Researcher: The target is a bacterial EfeO-type cupredoxin-like domain-containing protein: MRGRSAAAGLLVASVLAAGCGAEEFPNDPRPPAPLELSAKVDDRKVTVVPDEVGAGLATFTISNQSRVEVELAFDGPSDIRTDVIPAGGVGAIQFELEPGTYEIEAGVPTIADGAMTVGPERPSASNELLLP

The starting binder is a nanobody: QVQLVESGGGLVQAGDSLRLSCAASGLSLSTLIVGWFRQAPGREREFVASIEKYGRLHYGTDSVKGRFAISRDNAKNTMYLQMNSLKPEDTAVYYCAARMRLGKGKGSTYWGQGTQVTVSS

Predicted complex (target, then binder):
Amino acid sequence: MRGRSAAAGLLVASVLAAGCGAEEFPNDPRPPAPLELSAKVDDRKVTVVPDEVGAGLATFTISNQSRVEVELAFDGPSDIRTDVIPAGGVGAIQFELEPGTYEIEAGVPTIADGAMTVGPERPSASNELLLP
Amino acid sequence: QVQLVESGGGLVQAGDSLRLSCAASGLSLSTLIVGWFRQAPGREREFVASIEKYGRLHYGTDSVKGRFAISRDNAKNTMYLQMNSLKPEDTAVYYCAARMRLGKGKGSTYWGQGTQVTVSS
Repeated sequence: MRGRSAAAGLLVASVLAAGCGAEEFPNDPRPPAPLELSAKVDDRKVTVVPDEVGAGLATFTISNQSRVEVELAFDGPSDIRTDVIPAGGVGAIQFELEPGTYEIEAGVPTIADGAMTVGPERPSASNELLLP
Repeated sequence: QVQLVESGGGLVQAGDSLRLSCAASGLSLSTLIVGWFRQAPGREREFVASIEKYGRLHYGTDSVKGRFAISRDNAKNTMYLQMNSLKPEDTAVYYCAARMRLGKGKGSTYWGQGTQVTVSS
């Protein structure tokens, strides 16, 4: 990662990027945050957005727009389940996504699974060159 | 050739019990999500209960929880719905369904022909 648009160049971040530089970035200086994803369940399918992401801690916000309560199961490199999410309700779950493919299952025969692909934690072309 | 055949329906009195059966051929129920739906006249088809590959159970509405129980006999490739304390509002055609999953969200749902359950008051 060039880091931060030459932020590694220290040129921007360190000194006088205070002006326009700060305005060019999403300026949310918080600790490493979980990847945030959404899932939707309706009477026909489970949908996850985004469905291609890197590995790491993730938070899913889940909208159950189906007519039935569900417990979503994330079945893949790990096996994780939500609590019961009432029909019309919203749920959430946070867990570590591991590389591989997950199927996201509602447990109802008429509701098609969602799917997502999880890649390596650092897909950037500059990953290994960031070391001193 | 996949077939699901329901049996065990009929006419009963309120408070009675019935056990519905769903016999499968052409696939093994032990590896699928299998379940029961019902449809009363003039109403949309309603999810009743399902059982997952590893045996976890799901129930569609509070009105059936505690009265209905789904189970599966893998040796007979048959799924059951035990219905206790039947009420007139349980009157419906009951369908069994099984979902074959092909990965990446793909799959097909197979349906039986239905069996009538009528509960008189």

Where do they meet?

Modeller: At acidic target strands and loops around a nonpolar stretch, G107, V108 and P109. Binder I33, F37, F47 and S50 cover that stretch, while binder R56, K65 and R101 pair with surrounding carboxylates. Numbering runs sequentially along each chain, not by an antibody scheme. All structures and binding outcomes here are computed predictions, not measurements.

Researcher: With the start as our reference, what does R101K/K104I do? In CDR3, R101 pairs with target E105 and D113, and K104 has a backbone hydrogen bond to target E103.

Modeller: It is predicted to be tolerated, with no real change, so the reference stays. K101 keeps those salt bridges and adds target E103, while I104 rests against target T101 and E103. Preserving the charge at 101 may suffice here.

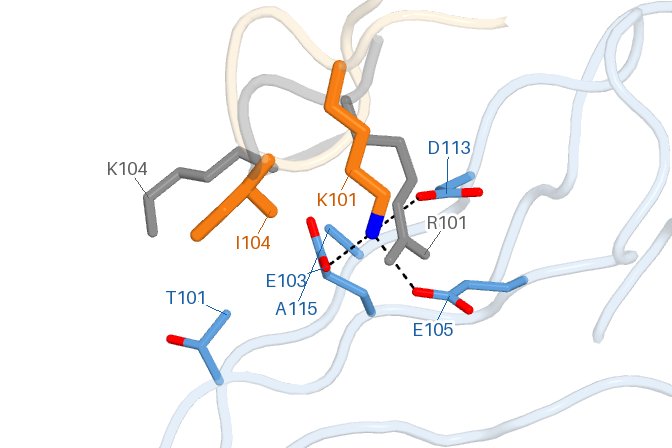
R101K/K104I near target T101, E103, E105 and D113, with old side chains gray, new ones orange and target residues blue. Here and below, any dashes link polar atoms that lie close in one sampled model; the description keeps to bonds found in a majority of the models.

Researcher: What about V34T/E52F/R101K/G103S? Besides changing R101, it replaces E52 in CDR2, which pairs with target R81 near target E105 and G107. Binder V34 and G103 only graze target P109 and E103, respectively.

Modeller: That variant is predicted to bind worse. F52 lies against target A106 and G107 without the salt bridge, and K101 pairs only with target E103. Lost charge pairing may contribute, though no substitution is isolated.

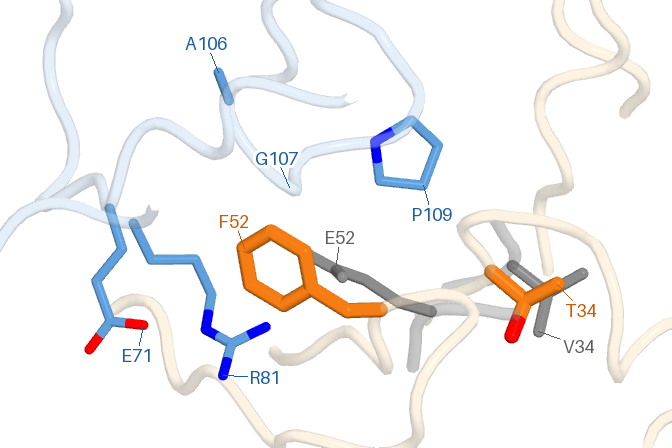
E52F and V34T with target E71, R81, A106, G107 and P109.

Researcher: And G35A alone? This CDR1 glycine just brushes target P109.

Modeller: It is expected to hurt badly, and no reliable complex emerges. Alanine adds only a methyl group, so space beside target P109 may be very tight.

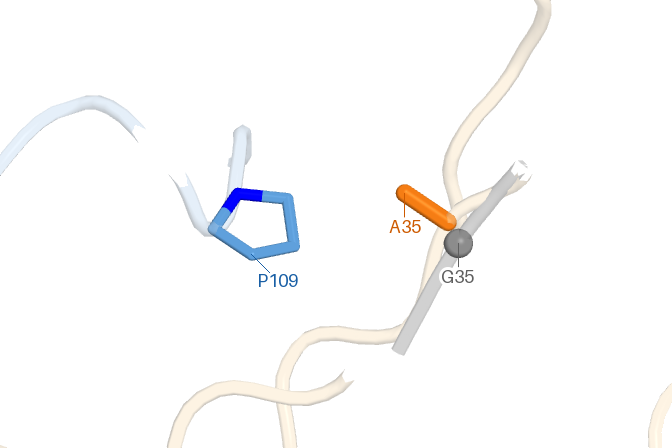
G35A beside target P109.

Researcher: Binder G105, in CDR3, has a backbone hydrogen bond to target E103. What happens with G105H?

Modeller: The modelled interaction gets weaker. H105 finds no lasting partner, and binder R101 loses its salt bridge to target D113. Glycine may permit a loop shape that histidine disturbs.

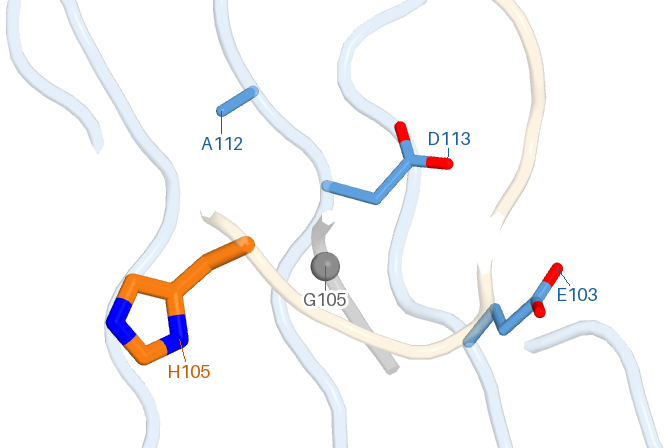
G105H with target E103, A112 and D113.

Researcher: How does G105R fare, replacing that same glycine?

Modeller: It too is a poorer predicted binder. R105 forms a salt bridge with target D51, which apparently does not compensate for the lost bond to target E103.

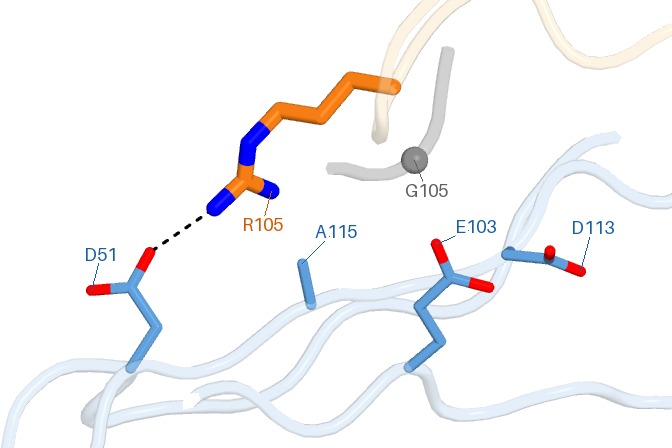
G105R with target D51, E103, D113 and A115.

Researcher: Consider S50I/R56I/A97K/R101I. S50 hydrogen-bonds to the target G107 backbone, R56 pairs with target E71, A97 skims target P109, and R101 pairs with target E105 and D113.

Modeller: The set is predicted to be severely damaging, leaving no dependable binding arrangement. Isoleucine cannot make those polar side-chain contacts, and lysine may crowd the target proline, but the effects cannot be separated.

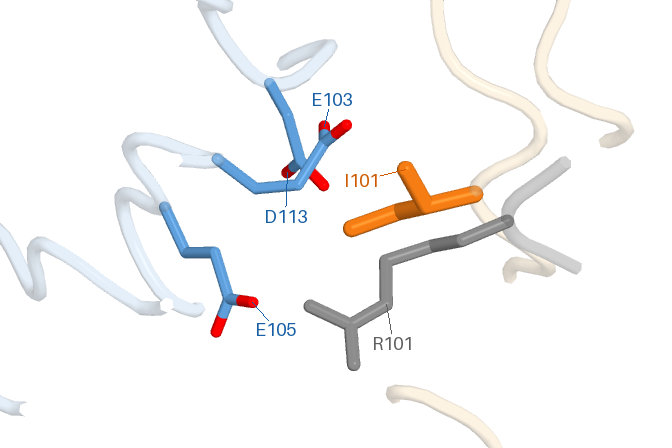
R101I laid onto the reference pose, near target E103, E105 and D113.

Researcher: Back at the glycine bonded to target E103, what does G105K do?

Modeller: It is predicted to bind far worse, with no trustworthy placement. As with arginine, positive charge at this position seems insufficient, despite the acidic surface.

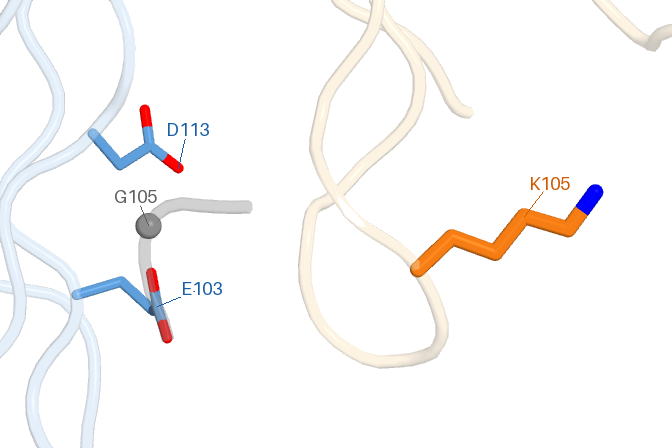
G105K laid onto the reference pose, beside target E103 and D113.

Researcher: And E52R/G105W? That replaces the same glycine and the glutamate lying near target R81 and E105.

Modeller: The modelled interaction gets stronger, making this the reference. R52 forms salt bridges with target E71 and E105 and hydrogen-bonds to their backbones. W105 lies against target K45 and T47 and bonds to the backbones of target V46 and D113. Turning repulsion from target E105 into attraction plausibly helps, but either substitution could be responsible.

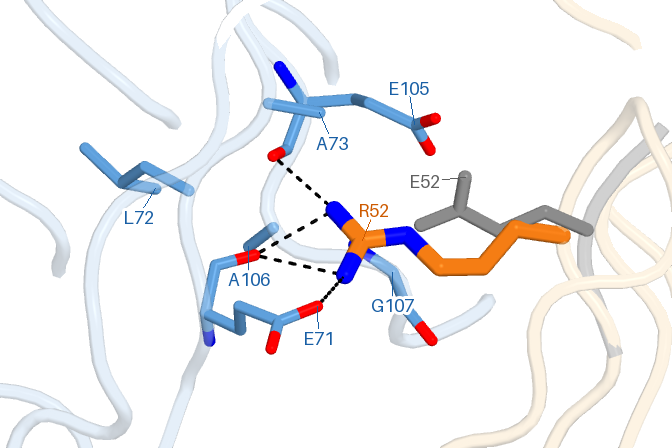
E52R with target E71, A73, E105 and G107, the earlier binder laid onto the new pose.

Researcher: From there, what about Y59G/A97V/A98M/R99K? Y59 and A98 hardly reach the target, and A97 touches target P109. R99 bonds to that proline's backbone and lies along target P109, I111 and A112.

Modeller: This is a much poorer predicted binder. K99 gains a salt bridge to target D113, but binder F37 leaves target P109, and binder R52 and H58 lose bonds to the target backbone. Added bulk near the proline may unsettle the wider interface.

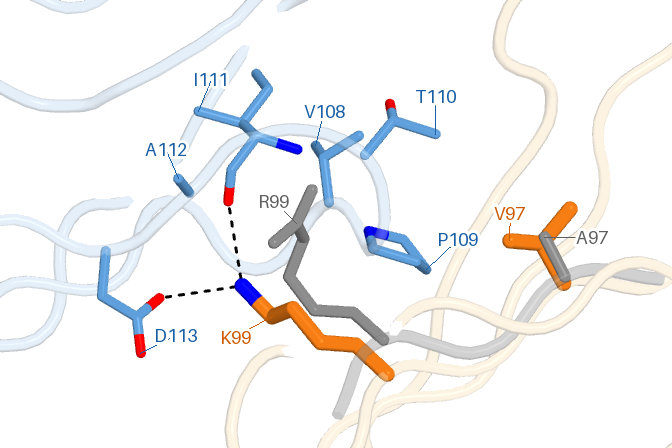
R99K and A97V along target V108 through D113.

Researcher: Take R56Q/Y59T/A98V/W105I. R56 pairs with target E71, W105 touches target K45 and T47, and the others make glancing contact.

Modeller: The modelled interaction gets much weaker. Q56 still touches target R81, but I105 has no stable contact, and target E71 loses its salt bridges to binder positions 52 and 56. Those losses may act together.

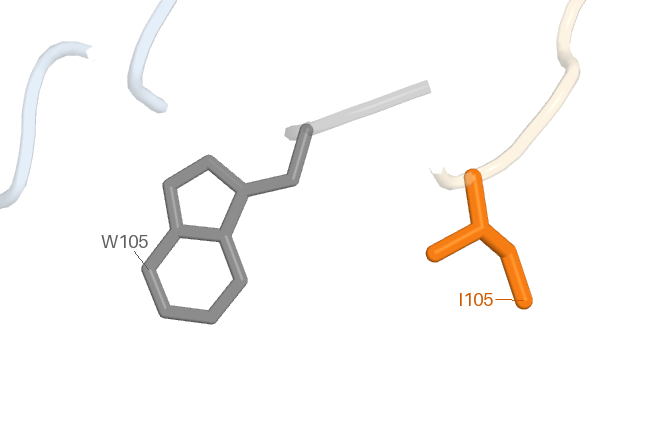
W105I, with the earlier binder laid onto the variant's pose.

Researcher: What of R56K/R99F, replacing the arginines that meet target E71 and P109?

Modeller: The pair is expected to hurt greatly, and no convincing complex forms. Phenylalanine's side chain cannot donate a hydrogen bond, and lysine has a shorter reach than arginine. Either could matter.

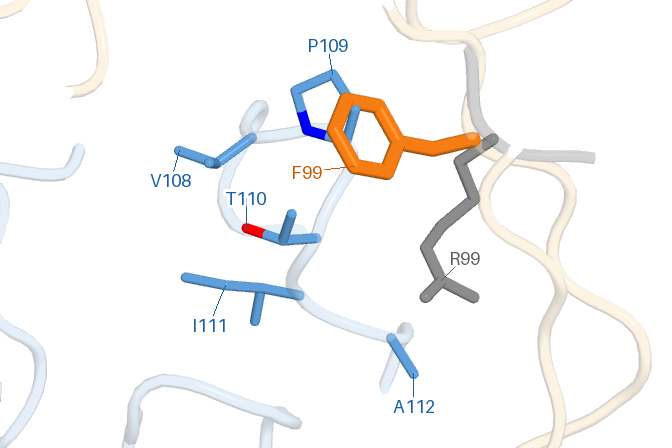
R99F laid onto the reference pose, along target V108 through A112.

Researcher: How about I33L/V34T/K104I/W105G? In CDR1, I33 touches target G107 and P109, which V34 grazes. K104 now meets target D51 and A115, and W105 meets target K45 and T47.

Modeller: It is predicted to bind better and becomes the reference. L33 spans target E105, G107, V108 and P109, I104 touches target T101, and G105 regains its backbone bond to target E103. Binder F37 and F47 also extend their packing, suggesting a closer fit around the nonpolar stretch. R52 stays, though without its salt bridge to target E71, while the tryptophan appears dispensable here.

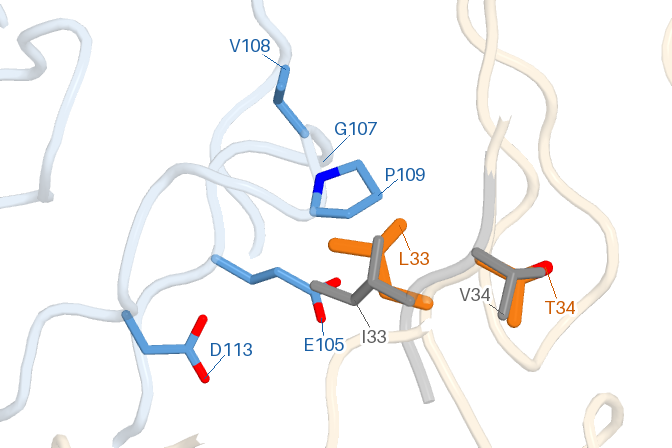
I33L and V34T with target E105, G107, V108 and P109.

Researcher: What does L33A/G35S/I104V/G105P do? It replaces L33, I104 and G105, with the contacts just described, plus the glycine bordering target P109.

Modeller: It is predicted to be very damaging, with no reliable docking. Alanine probably sacrifices packing, serine may crowd position 35, and proline restricts the backbone and removes its amide hydrogen. Their individual shares are unknown.

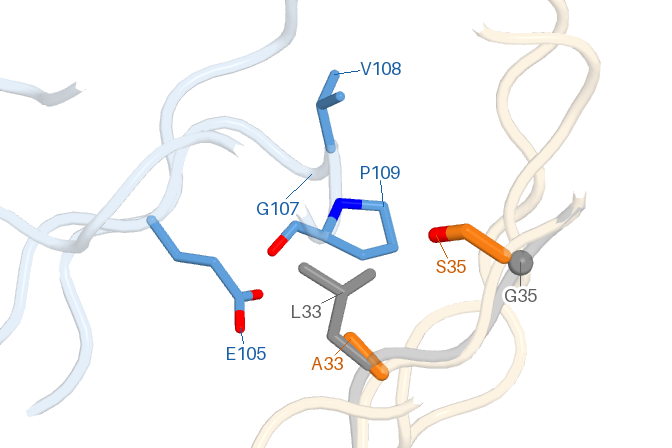
L33A and G35S laid onto the reference pose, near target E105, G107, V108 and P109.

Researcher: And R56K/R99M/I104V/G105P? R56 pairs with target E71, R99 rests on target P109 and A112, and I104 and G105 meet target T101 and E103.

Modeller: This variant is predicted to bind far worse, and its placement is too uncertain to assign contacts. It shares I104V/G105P with the previous variant, which casts suspicion on that pair without clearing the arginine substitutions.

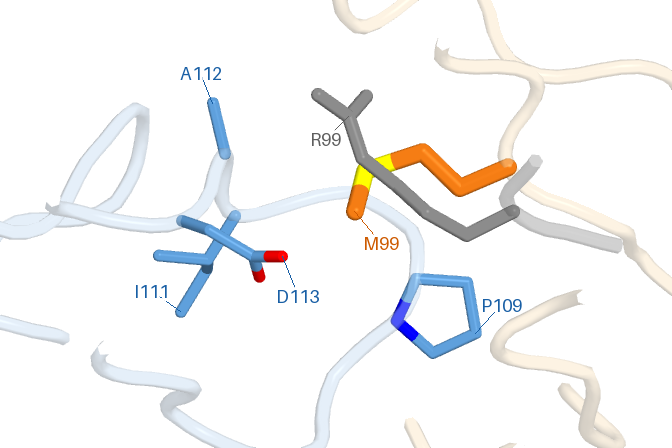
R99M with target P109, I111, A112 and D113.

Researcher: What about Y54N? This CDR2 tyrosine only skirts target D75 and D79.

Modeller: It is predicted to be advantageous and joins the reference. N54 makes no persistent contact with the target, so the contacts do not explain the gain.

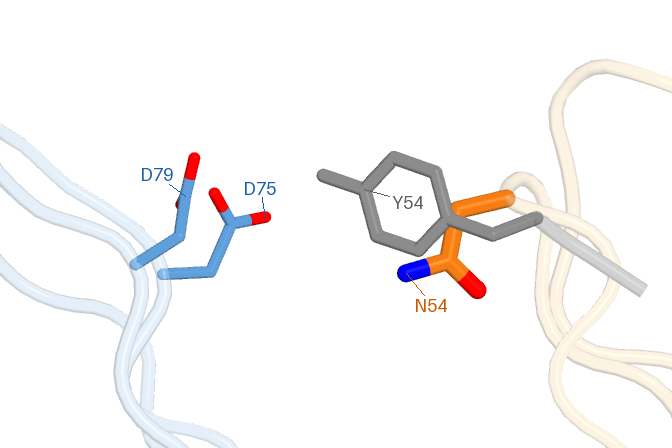
Y54N near target D75 and D79.

Researcher: And S28T/T34S/L57T/I104L? S28 and L57 have no regular target partner, T34 brushes target P109, and I104 touches target T101.

Modeller: The combination is expected to help and becomes the reference. L104 has a backbone hydrogen bond to target E103, binder H58 shifts from target E69 to E71, and binder F47 leaves target P109. Loop adjustments may be responsible, but no single substitution earns the credit.

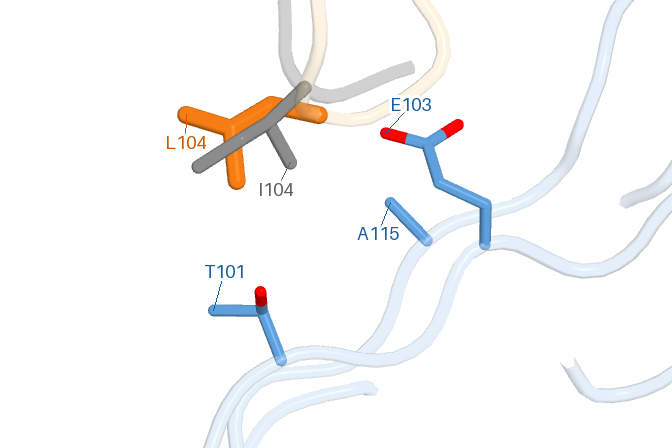
I104L with target T101, E103 and A115.

Researcher: Which design comes out best overall?

Modeller: That one, a far better predicted binder than the start. It carries S28T/I33L/V34S/E52R/Y54N/L57T/K104L: QVQLVESGGGLVQAGDSLRLSCAASGLTLSTLLSGWFRQAPGREREFVASIRKNGRTHYGTDSVKGRFAISRDNAKNTMYLQMNSLKPEDTAVYYCAARMRLGLGKGSTYWGQGTQVTVSS

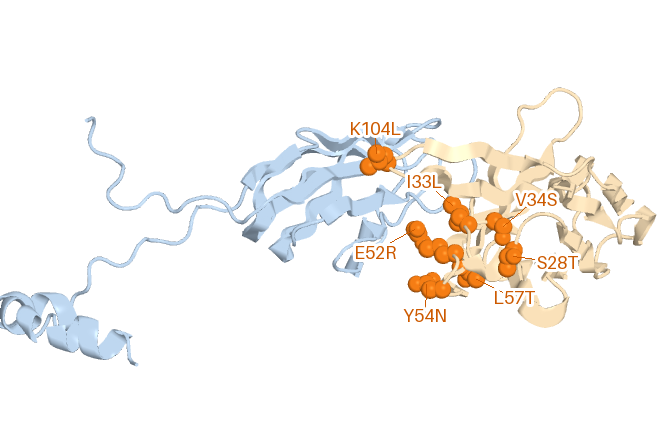
The final complex, with the target pale blue, the binder pale orange and side chains that differ from the start as orange spheres.

Researcher: So what does this target want from a binder?

Modeller: The predictions favor close nonpolar packing around target G107 through T110, supplied by binder L33 and the framework aromatics F37, F47 and W111. Binder S50 and T109 hydrogen-bond to that loop's backbone, and binder R99 lies along it.

Around this core, they favor long, positive side chains facing carboxylates: R52 at target E105, R56 at target E71, and R101 at target D75, E105 and D113. In CDR3, leucine suits position 104 and glycine suits 105, both making backbone bonds to target E103. Asparagine is preferred to tyrosine at binder 54, for unclear reasons.

They argue against enlarging binder G35 or placing histidine, arginine or lysine at binder 105. Replacing binder R56 or R99, adding bulk at 97 and 98, or putting proline at 105 also looks unfavorable, though that evidence comes only from combined substitutions.